# Side-chain replacements in a minibinder against a Veillonella HTH deoR-type domain-containing protein

Target sequence: MSRLKKQERQKQLTEKLNITPFLTDEELASHFGVSVPTIRLDRLELGIPELRERIKAMATEHAQDEQPEPIQHEIVGELIDVTEGKQALSMLHTTPDMEDRFGYIDPQYLYAQANSLAKLVMGSTLCSAEVGNIKYKNPVESGTNLVAKAEIVRRRGDKYFIWVIIRDKIKEVFRAKFIMESVENRV

Starting binder sequence: MDLEELAASLTLEFGGEAPSPEDFADFLRAFVLLIRRHGFPNAEEARRLFERYFRGYVEELRRQ

Backbone model:
């Protein structure tokens, strides 16, 4: 890490803590190549509170509508419909920034849409084990709306068998068969 | 395993004191909001982030 001038360091410090307020002074000092007291002086000058207060502020920023809750699932794309424990649908609009060097949507985004939706329908974002058979059937261009359907086709205890199909307007572009074991259901 | 059980296990591993229920609730809520804001974690990445941030939080509370 190259050493930055104070003003640039303080600007980057503010930006970094706006993105993730979880960073400790020790982590910030290591990142910027300065001492912990230097980071603390930067925070004092910038009016940035200590970690505990940053976390409390973030937690209370949205507290008026919610209590502290278990971790909620987040998917790649937008949820269209869900029948909890059975099936779900999502849509992902593809954009040029998702393209690989060959000009097609990087397959990682198809996988991400499918995998995140499967975990949503299973009811857990944390898996102790995961196996998948994946087929990338047709290339995808940017500006395409992709609809994914994830369906639990079988459950045996903590193991979920989840099939996902992703289609554009005309054709199937992706298919997955997942076997996922839920962490949140284990003792 | 839920995140409350993970936090308890990590606190024993770190050898520190568990945060108060209010401090843990603040941490958990902030962590959930962070994950939602930044989008997509897989389970392994989410666990690694939780462990890293929780360790730092517990250590900071101990210094106060």
């Amino acid at each position: 890490m190259s050493r930055l001038k104070k003003q640039e360091r303080q600007k980057q410090l503010t930006e970094k803590l706006n993105i993730t307020p979880f960073l400790t002074d020790e982590e910030l000092a290591s990142h910027f190549g300065v001492s912990v007291p230097t980071i603390r002086l930067d925070r004092l000058e910038l009016g940035i509170p200590e970690l505990r207060e940053r976390i409390k502020a973030m937690a209370t920023e949205h507290a008026q509508d919610e209590q502290p809750e278990p971790i909620q699932h987040e998917i790649v794309g937008e949820l269209i419909d869900v029948t909890e424990g059975k099936q779900a649908l999502s849509m992902l609009h593809t954009t040029p920034d998702m393209e690989d060097r060959f000009g097609y949507i990087d397959p990682q985004y198809l996988y991400a849409q499918a995998n995140s939706l499967a975990k949503l329908v299973m009811g857990s974002t944390l898996c102790s084990a995961e196996v998948g058979n994946i087929k990338y059937k047709n290339p995808v261009e940017s500006g395409t709306n992709l609809v994914a359907k994830a369906e639990i086709v079988r459950r045996r205890g903590d193991k979920y068998f989840i099939w996902v199909i992703i289609r554009d307007k005309i054709k199937e572009v992706f298919r997955a068969k997942f076997i996922m074991e839920s962490v949140e259901n284990r003792v | 395993m839920d995140l409350e059980e993970l936090a308890a296990s990590l606190t024993l591993e770190f050898g520190g004191e568990a945060p108060s229920p209010e401090d843990f609730a603040d941490f958990l809520r902030a962590f959930v909001l962070l994950i939602r804001r930044h989008g997509f974690p897989n389970a392994e990445e989410a666990r690694r982030l939780f462990e890293r941030y929780f360790r730092g939080y517990v250590e900071e509370l101990r210094r106060q």

All structures and binding effects here are model predictions, and experiments might show something different.

## Gly16 to Asp and Ile35 to Tyr

The binder's Gly16 lies in a loop and its Ile35 in helix 2, neither in steady contact with the target. For this mutant, the predicted strength of binding persists, so the starting design remains the incumbent, our best so far.

The new side chains also stay clear of the target. The binder shifts, letting its Arg29 and Arg36 form salt bridges with target Glu78 and Asp81, but these bring no evident advantage.

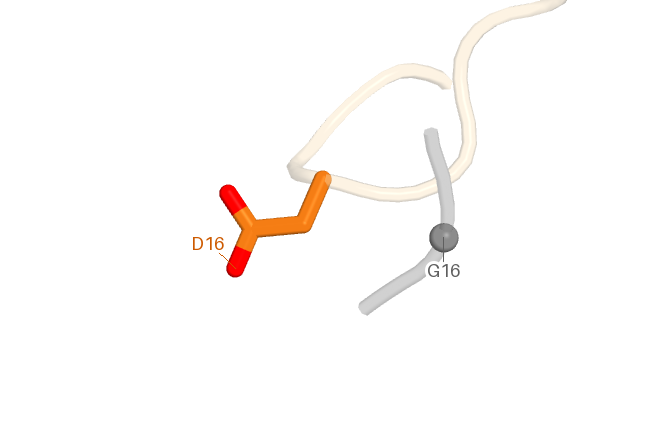
Gly16 to Asp, with the old residue gray and the new orange; target residues, blue in close-ups, are too distant to appear here. Dashes in these pictures mark polar contacts in a single prediction; only those that persist from model to model count as bonds in the text.

## Leu28 to Asn and Leu34 to Arg

In binder helix 2, Leu28 has no steady partner, while Leu34 rests against target Thr20 and Phe22. For modelled binding, the pair is inconsequential, and we keep the incumbent.

In a shifted pose, Asn28 meets target Ile80, and Arg34 lies against target Phe22 while hydrogen bonding to the Ile19 backbone. Arginine's aliphatic stem probably stands in for leucine.

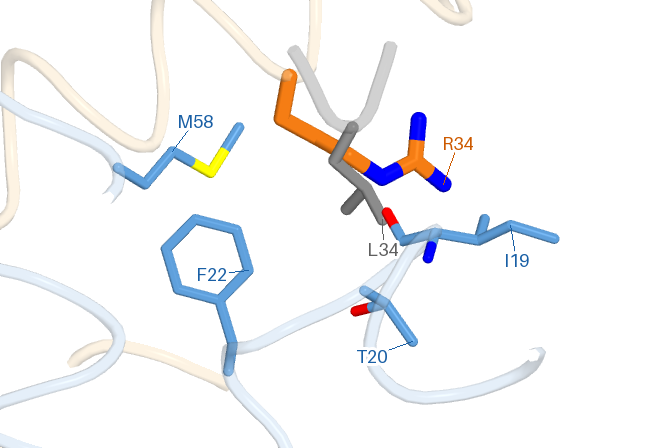
Leu34 to Arg, with target Ile19, Thr20, Phe22 and Met58.

## Glu60 to Met

Glu60, in binder helix 3, touches target Leu51 and sits near the like charge of target Glu50. The binder bearing Met60 is predicted to perform like the incumbent, which stays.

The pose moves, and methionine lies against target Leu51 and Arg52. Removing the charge gains nothing apparent, so the repulsion may cost little.

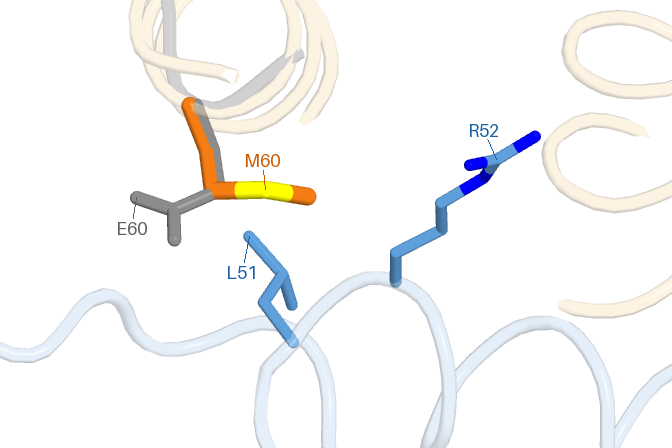
Glu60 to Met, with target Leu51 and Arg52.

## Ala30 to Leu and Arg63 to Pro

Ala30, in binder helix 2, nestles against target Phe22 and Met58, and Arg63, at the end of helix 3, pairs with target Glu26. The predicted effect of replacing both is that binding gets weaker.

The mutant cannot be placed reliably on the target. Leucine may crowd a space that fits alanine, while proline gives up the salt bridge and suits helices poorly. Either could be responsible.

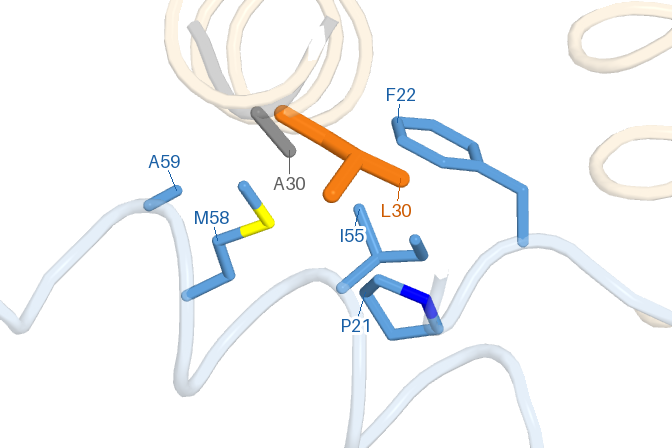
Ala30 to Leu, overlaid on the incumbent's pose beside target Phe22, Ile55 and Met58.

## Arg29 to Asp and Leu34 to Ala

In binder helix 2, Arg29 leans on target Ala59 and hydrogen bonds to its backbone, while Leu34 covers target Thr20 and Phe22. Swapped into the incumbent, these replacements severely impair predicted binding.

No dependable pose emerges. Both side chains become shorter and one reverses its charge, so lost reach and lost packing are plausible, though inseparable, causes.

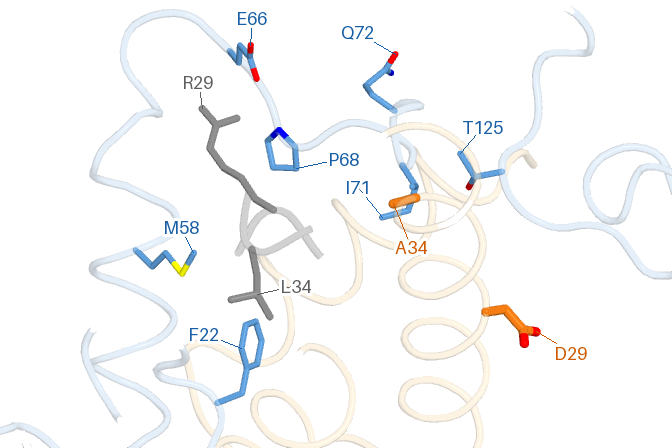
Arg29 to Asp and Leu34 to Ala, overlaid on the incumbent's pose with target residues including Phe22, Met58 and Glu66.

## Val32 to Ile

Val32, in binder helix 2, makes no lasting contact with the target. For the Ile32 mutant, the computed strength of binding grows, and it becomes the incumbent.

Ile32 reaches target Asp81, and the binder settles differently. In helix 1, Glu4 now hydrogen bonds to target Gln87, and Thr11 meets target Met91 and Val147, although binder Arg52 loses its salt bridge to target Glu27. An extra methylene is a small addition, so the gain may come largely from this broader engagement of the target's strands.

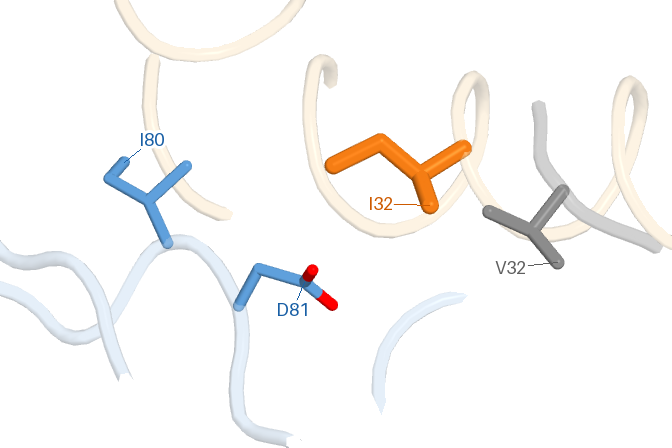
Val32 to Ile, with target Ile80 and Asp81.

## Leu28 to Tyr

In the new incumbent, binder Leu28 rests on target Ile80. For predicted binding, replacing it with tyrosine is inconsequential, and leucine stays.

The ring keeps that contact and adds packing and a hydrogen bond with target Asp81. Meanwhile, helix 1 rearranges its contacts, with binder Thr11 leaving target Met91, so gains and losses may cancel.

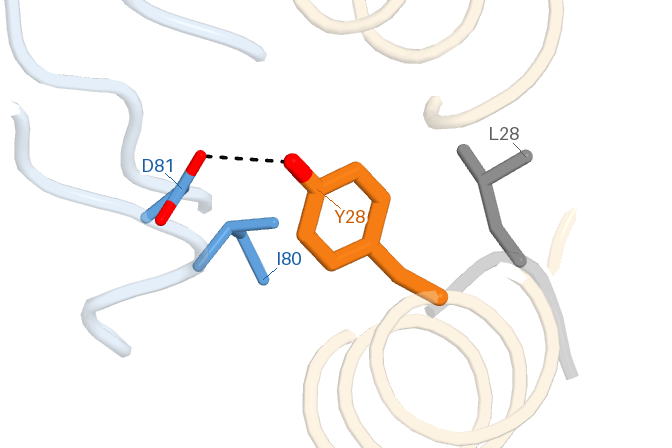
Leu28 to Tyr, with target Ile80 and Asp81.

## Arg29 to Ala and Arg63 to Glu

Binder Arg29 now spans target Ala59, Leu79 and Ile80, and binder Arg63 still pairs with target Glu26. The mutant bearing both replacements is predicted to underperform the incumbent by a wide margin.

Its pose is too uncertain to interpret. Alanine presumably cannot bridge the target's helix and strand as arginine does, and Glu63 would face another acid.

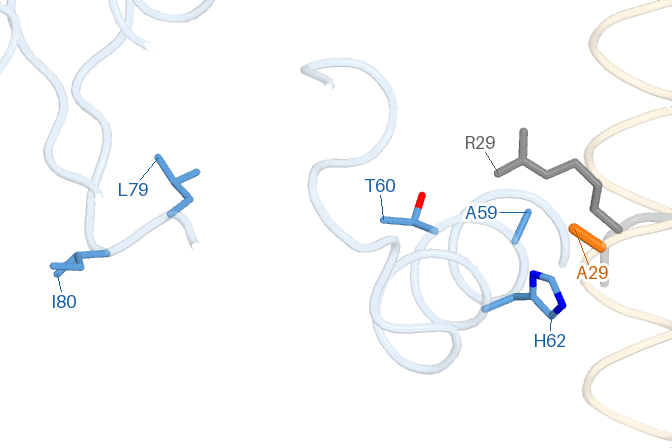
Arg29 to Ala, with target Ala59, Leu79 and Ile80.

## Glu22 to Phe and Phe27 to Arg

In binder helix 2, Glu22 forms a salt bridge with target Lys56, and Phe27 sits against target Phe22 and Ile55. The expected effect of these replacements is that binding gets much weaker.

There is no trustworthy pose to inspect. Putting a charge into a hydrophobic patch is probably costly, but the missing salt bridge could contribute too.

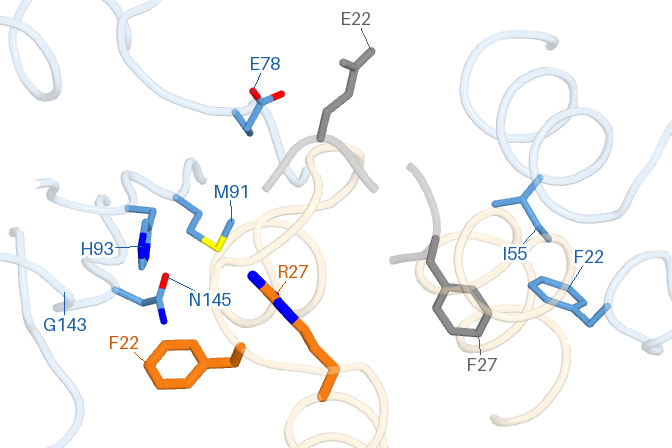
Glu22 to Phe and Phe27 to Arg, overlaid on the incumbent's pose with target Phe22, Ile55, Glu78 and His93.

## Ala8 to Phe and Leu49 to Met

Ala8, in binder helix 1, touches target Leu89, while Leu49, in helix 3, has no steady target partner. Swapped into the incumbent, the pair boosts predicted binding, and both are carried forward.

Phe8 spreads across target Leu89, Val147, Lys149, Ile165 and Arg167. These hydrophobic side chains and long aliphatic stems make a natural bed for an aromatic ring. Met49 remains out of contact, so Phe8 is the likelier contributor, although this mutant does not separate them.

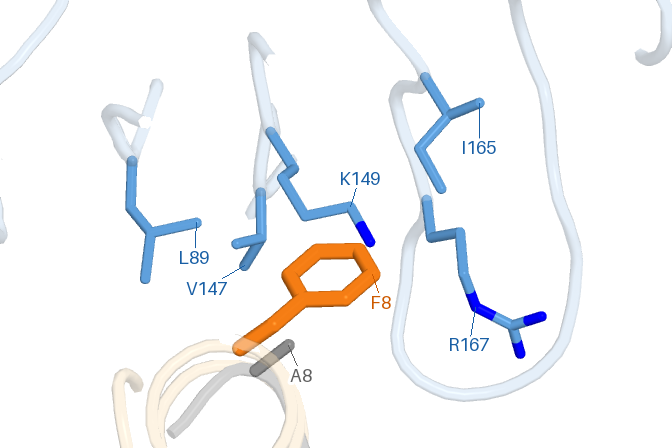
Ala8 to Phe, with target Leu89, Val147, Lys149, Ile165 and Arg167.

## Asp26 to Glu and Arg29 to Ile

Asp26, in binder helix 2, lies against target Lys56 and Ala59, and binder Arg29 also touches that alanine. For this mutant, the modelled strength of binding shrinks sharply.

The binder finds no convincing placement. Position 29 has now lost its arginine to aspartate, alanine and isoleucine with similar results, which suggests that the long, basic side chain matters. Each time, however, another replacement accompanies it.

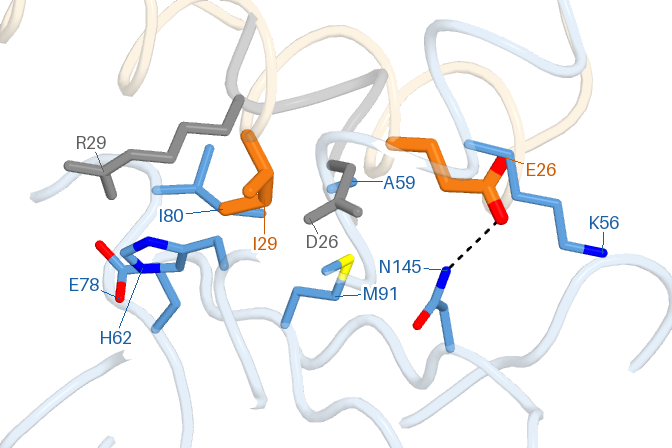
Asp26 to Glu and Arg29 to Ile, with target Lys56, Ala59, Glu78 and Ile80.

## Phe8 to His

Binder Phe8 covers the target's strand surface around Leu89, Val147 and Ile165. For predicted binding, histidine here is harmful.

His8 keeps target Leu89 and Lys149 but loses Val147, Ile165 and Arg167. This single replacement shows that position 8 matters in its own right, probably because a smaller, more polar ring covers the patch less well.

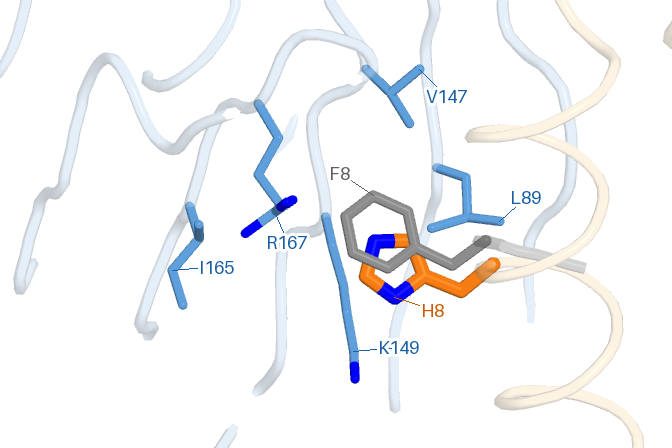
Phe8 to His, with target Leu89, Val147, Lys149, Ile165 and Arg167.

## Glu4 to Tyr and Gly56 to Tyr

Binder Glu4 pairs with target Lys86 and makes a backbone hydrogen bond to target Gln87. Gly56, in binder helix 3, only grazes target Thr24 and Leu51. The mutant bearing both tyrosines underperforms the incumbent in predicted binding.

Tyr4 lies along target Gln87, Ala88, Leu89 and Lys149 and hydrogen bonds to the target backbone, while Tyr56 meets target Thr24 and Glu27. Apart from the lost salt bridge, the contacts offer little explanation for the decline.

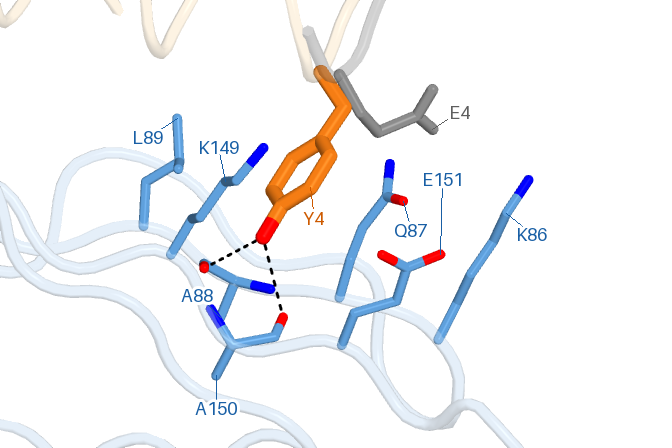
Glu4 to Tyr, with target Lys86, Gln87, Ala88, Leu89, Lys149 and Ala150.

## Phe27 to Leu and Tyr57 to Thr

Binder Phe27 contacts target Phe22 and Ile55, and Tyr57, in binder helix 3, covers target Leu51 and Ile55. The computed effect of replacing both rings is that binding gets far weaker.

Leu27 keeps the same partners, but Thr57 hardly reaches its own, and binder Arg63 loses its salt bridge to target Glu26. The smaller side chains probably leave the hydrophobic surface underfilled, most visibly at position 57, though either could contribute.

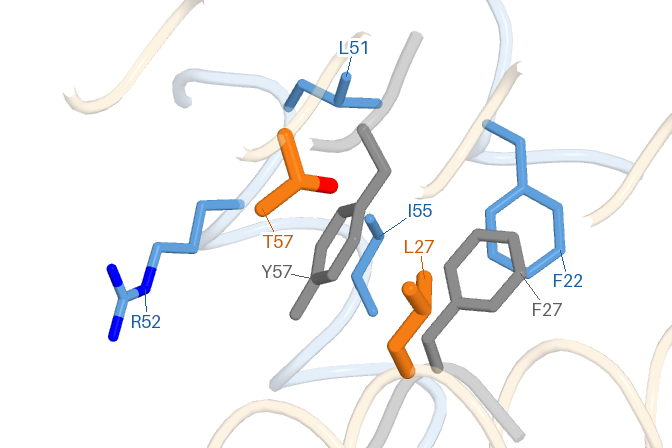
Phe27 to Leu and Tyr57 to Thr, with target Phe22, Leu51, Arg52 and Ile55.

## Ala7 to Val and Leu34 to Glu

Ala7, in binder helix 1, just brushes target Leu89, and binder Leu34 rests on target Phe22. Swapped into the incumbent, these replacements impair modelled binding.

Val7 meets target Asp81, and Glu34 lies among target Pro21, Phe22 and Met58. Nearby, binder Ala30 and Leu33 lose touch with target Phe22 and Met58, respectively. A carboxylate probably suits this nonpolar spot poorly, whereas the longer arginine can hold its charge farther out. Val7 may share the blame.

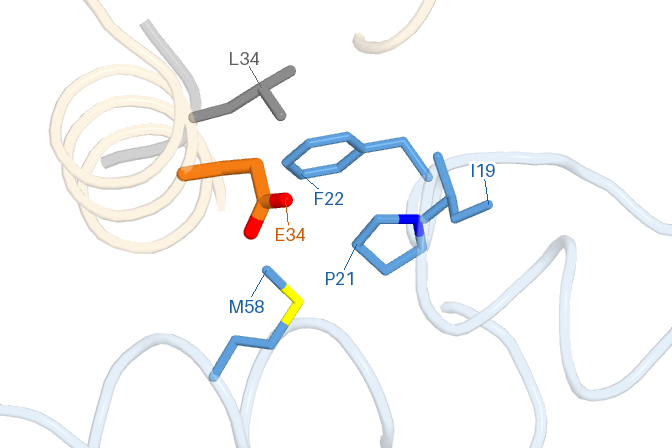
Leu34 to Glu, with target Ile19, Pro21, Phe22 and Met58.

## Glu4 to Gln and Glu5 to Asp

In binder helix 1, Glu4 engages target Lys86 and Gln87, while Glu5 has no steady partner. For this mutant, the predicted strength of binding grows, and it takes over as incumbent.

Gln4 gives up the salt bridge and lies against target Gln87 and Leu89, while Asp5 pairs with target Lys149. Binder Thr11 and Leu12 pick up target Met91 and Asp168, although Phe8 leaves target Ile165. Moving the salt bridge may seat the helix better, but neither replacement can be credited alone.

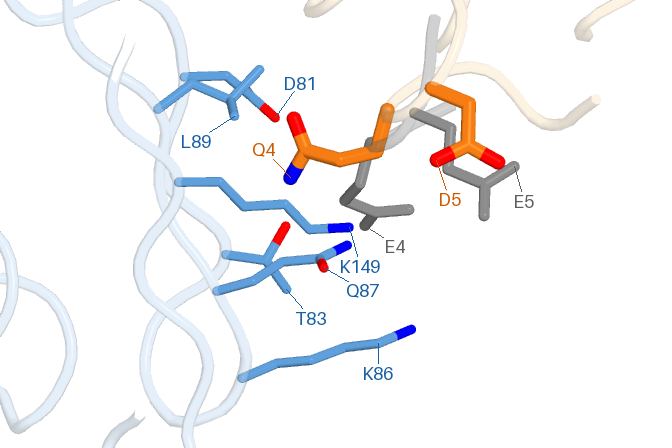
Glu4 to Gln and Glu5 to Asp, with target Lys86, Gln87, Leu89 and Lys149.

## Leu34 to Tyr and Gly56 to Arg

Binder Leu34 sits against target Phe22, and binder Gly56 scarcely reaches target Thr24 and Leu51. For predicted binding, the pair is inconsequential, and the incumbent stands.

Tyr34 covers target Pro21 and Phe22, and Arg56 forms a salt bridge with target Glu27. Binder Ala30 loses its contact with target Phe22, which may offset these additions.

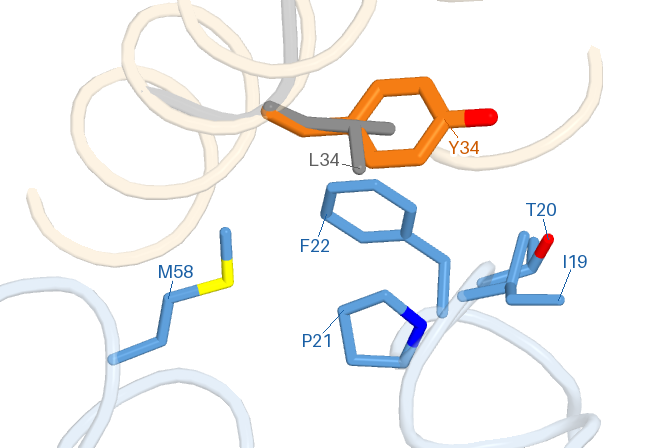
Leu34 to Tyr, with target Thr20, Pro21, Phe22 and Met58.

## What this target wants from a binder

The best design carries Glu4 to Gln, Glu5 to Asp, Ala8 to Phe, Val32 to Ile and Leu49 to Met. It is predicted to bind far better than the starting design, with a confidently modelled interface.

Final binder sequence: MDLQDLAFSLTLEFGGEAPSPEDFADFLRAFILLIRRHGFPNAEEARRMFERYFRGYVEELRRQ

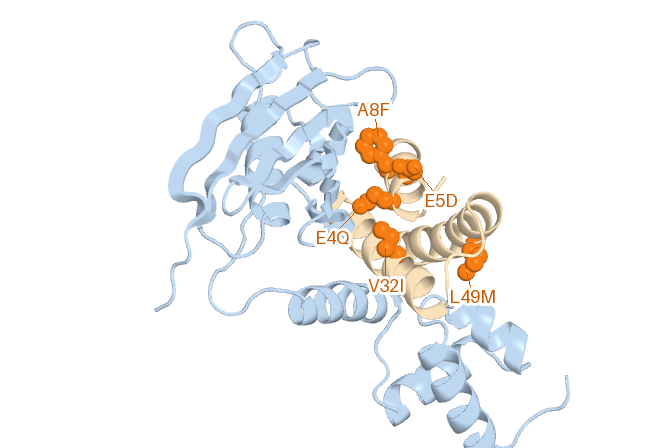
The final complex, with the target pale blue, the binder pale orange and the side chains that differ from the start as orange spheres.

The predictions favor a binder that covers two hydrophobic surfaces. On the first, formed by target Phe22, Leu51, Ile55 and Met58, they favor keeping the binder's aromatic Phe27 and Tyr57 and its small Ala30. Binder position 34 appears to accept leucine, tyrosine or arginine, all of which offer substantial nonpolar surface.

The second lies on the target's strands around Leu89 and Val147. Here the predictions favor a large hydrophobic ring at binder position 8, supported by Gln4 together with an Asp5 that reaches target Lys149. Between the surfaces, they favor binder Ile32 against target Asp81 and a long, basic Arg29 spanning target Ala59, Leu79 and Ile80. Binder Glu22 and Arg63 supply complementary charges for target Lys56 and Glu26.

The predictions argue against histidine at binder position 8 and, on the evidence of paired replacements only, against removing Arg29, shrinking the aromatic anchors, enlarging Ala30, placing arginine at 27 or glutamate at 34, and giving up the charges at 22 and 63. Extra contacts alone are a poor guide, since the tyrosines at 4 and 56 touch more of the target yet together weaken predicted binding.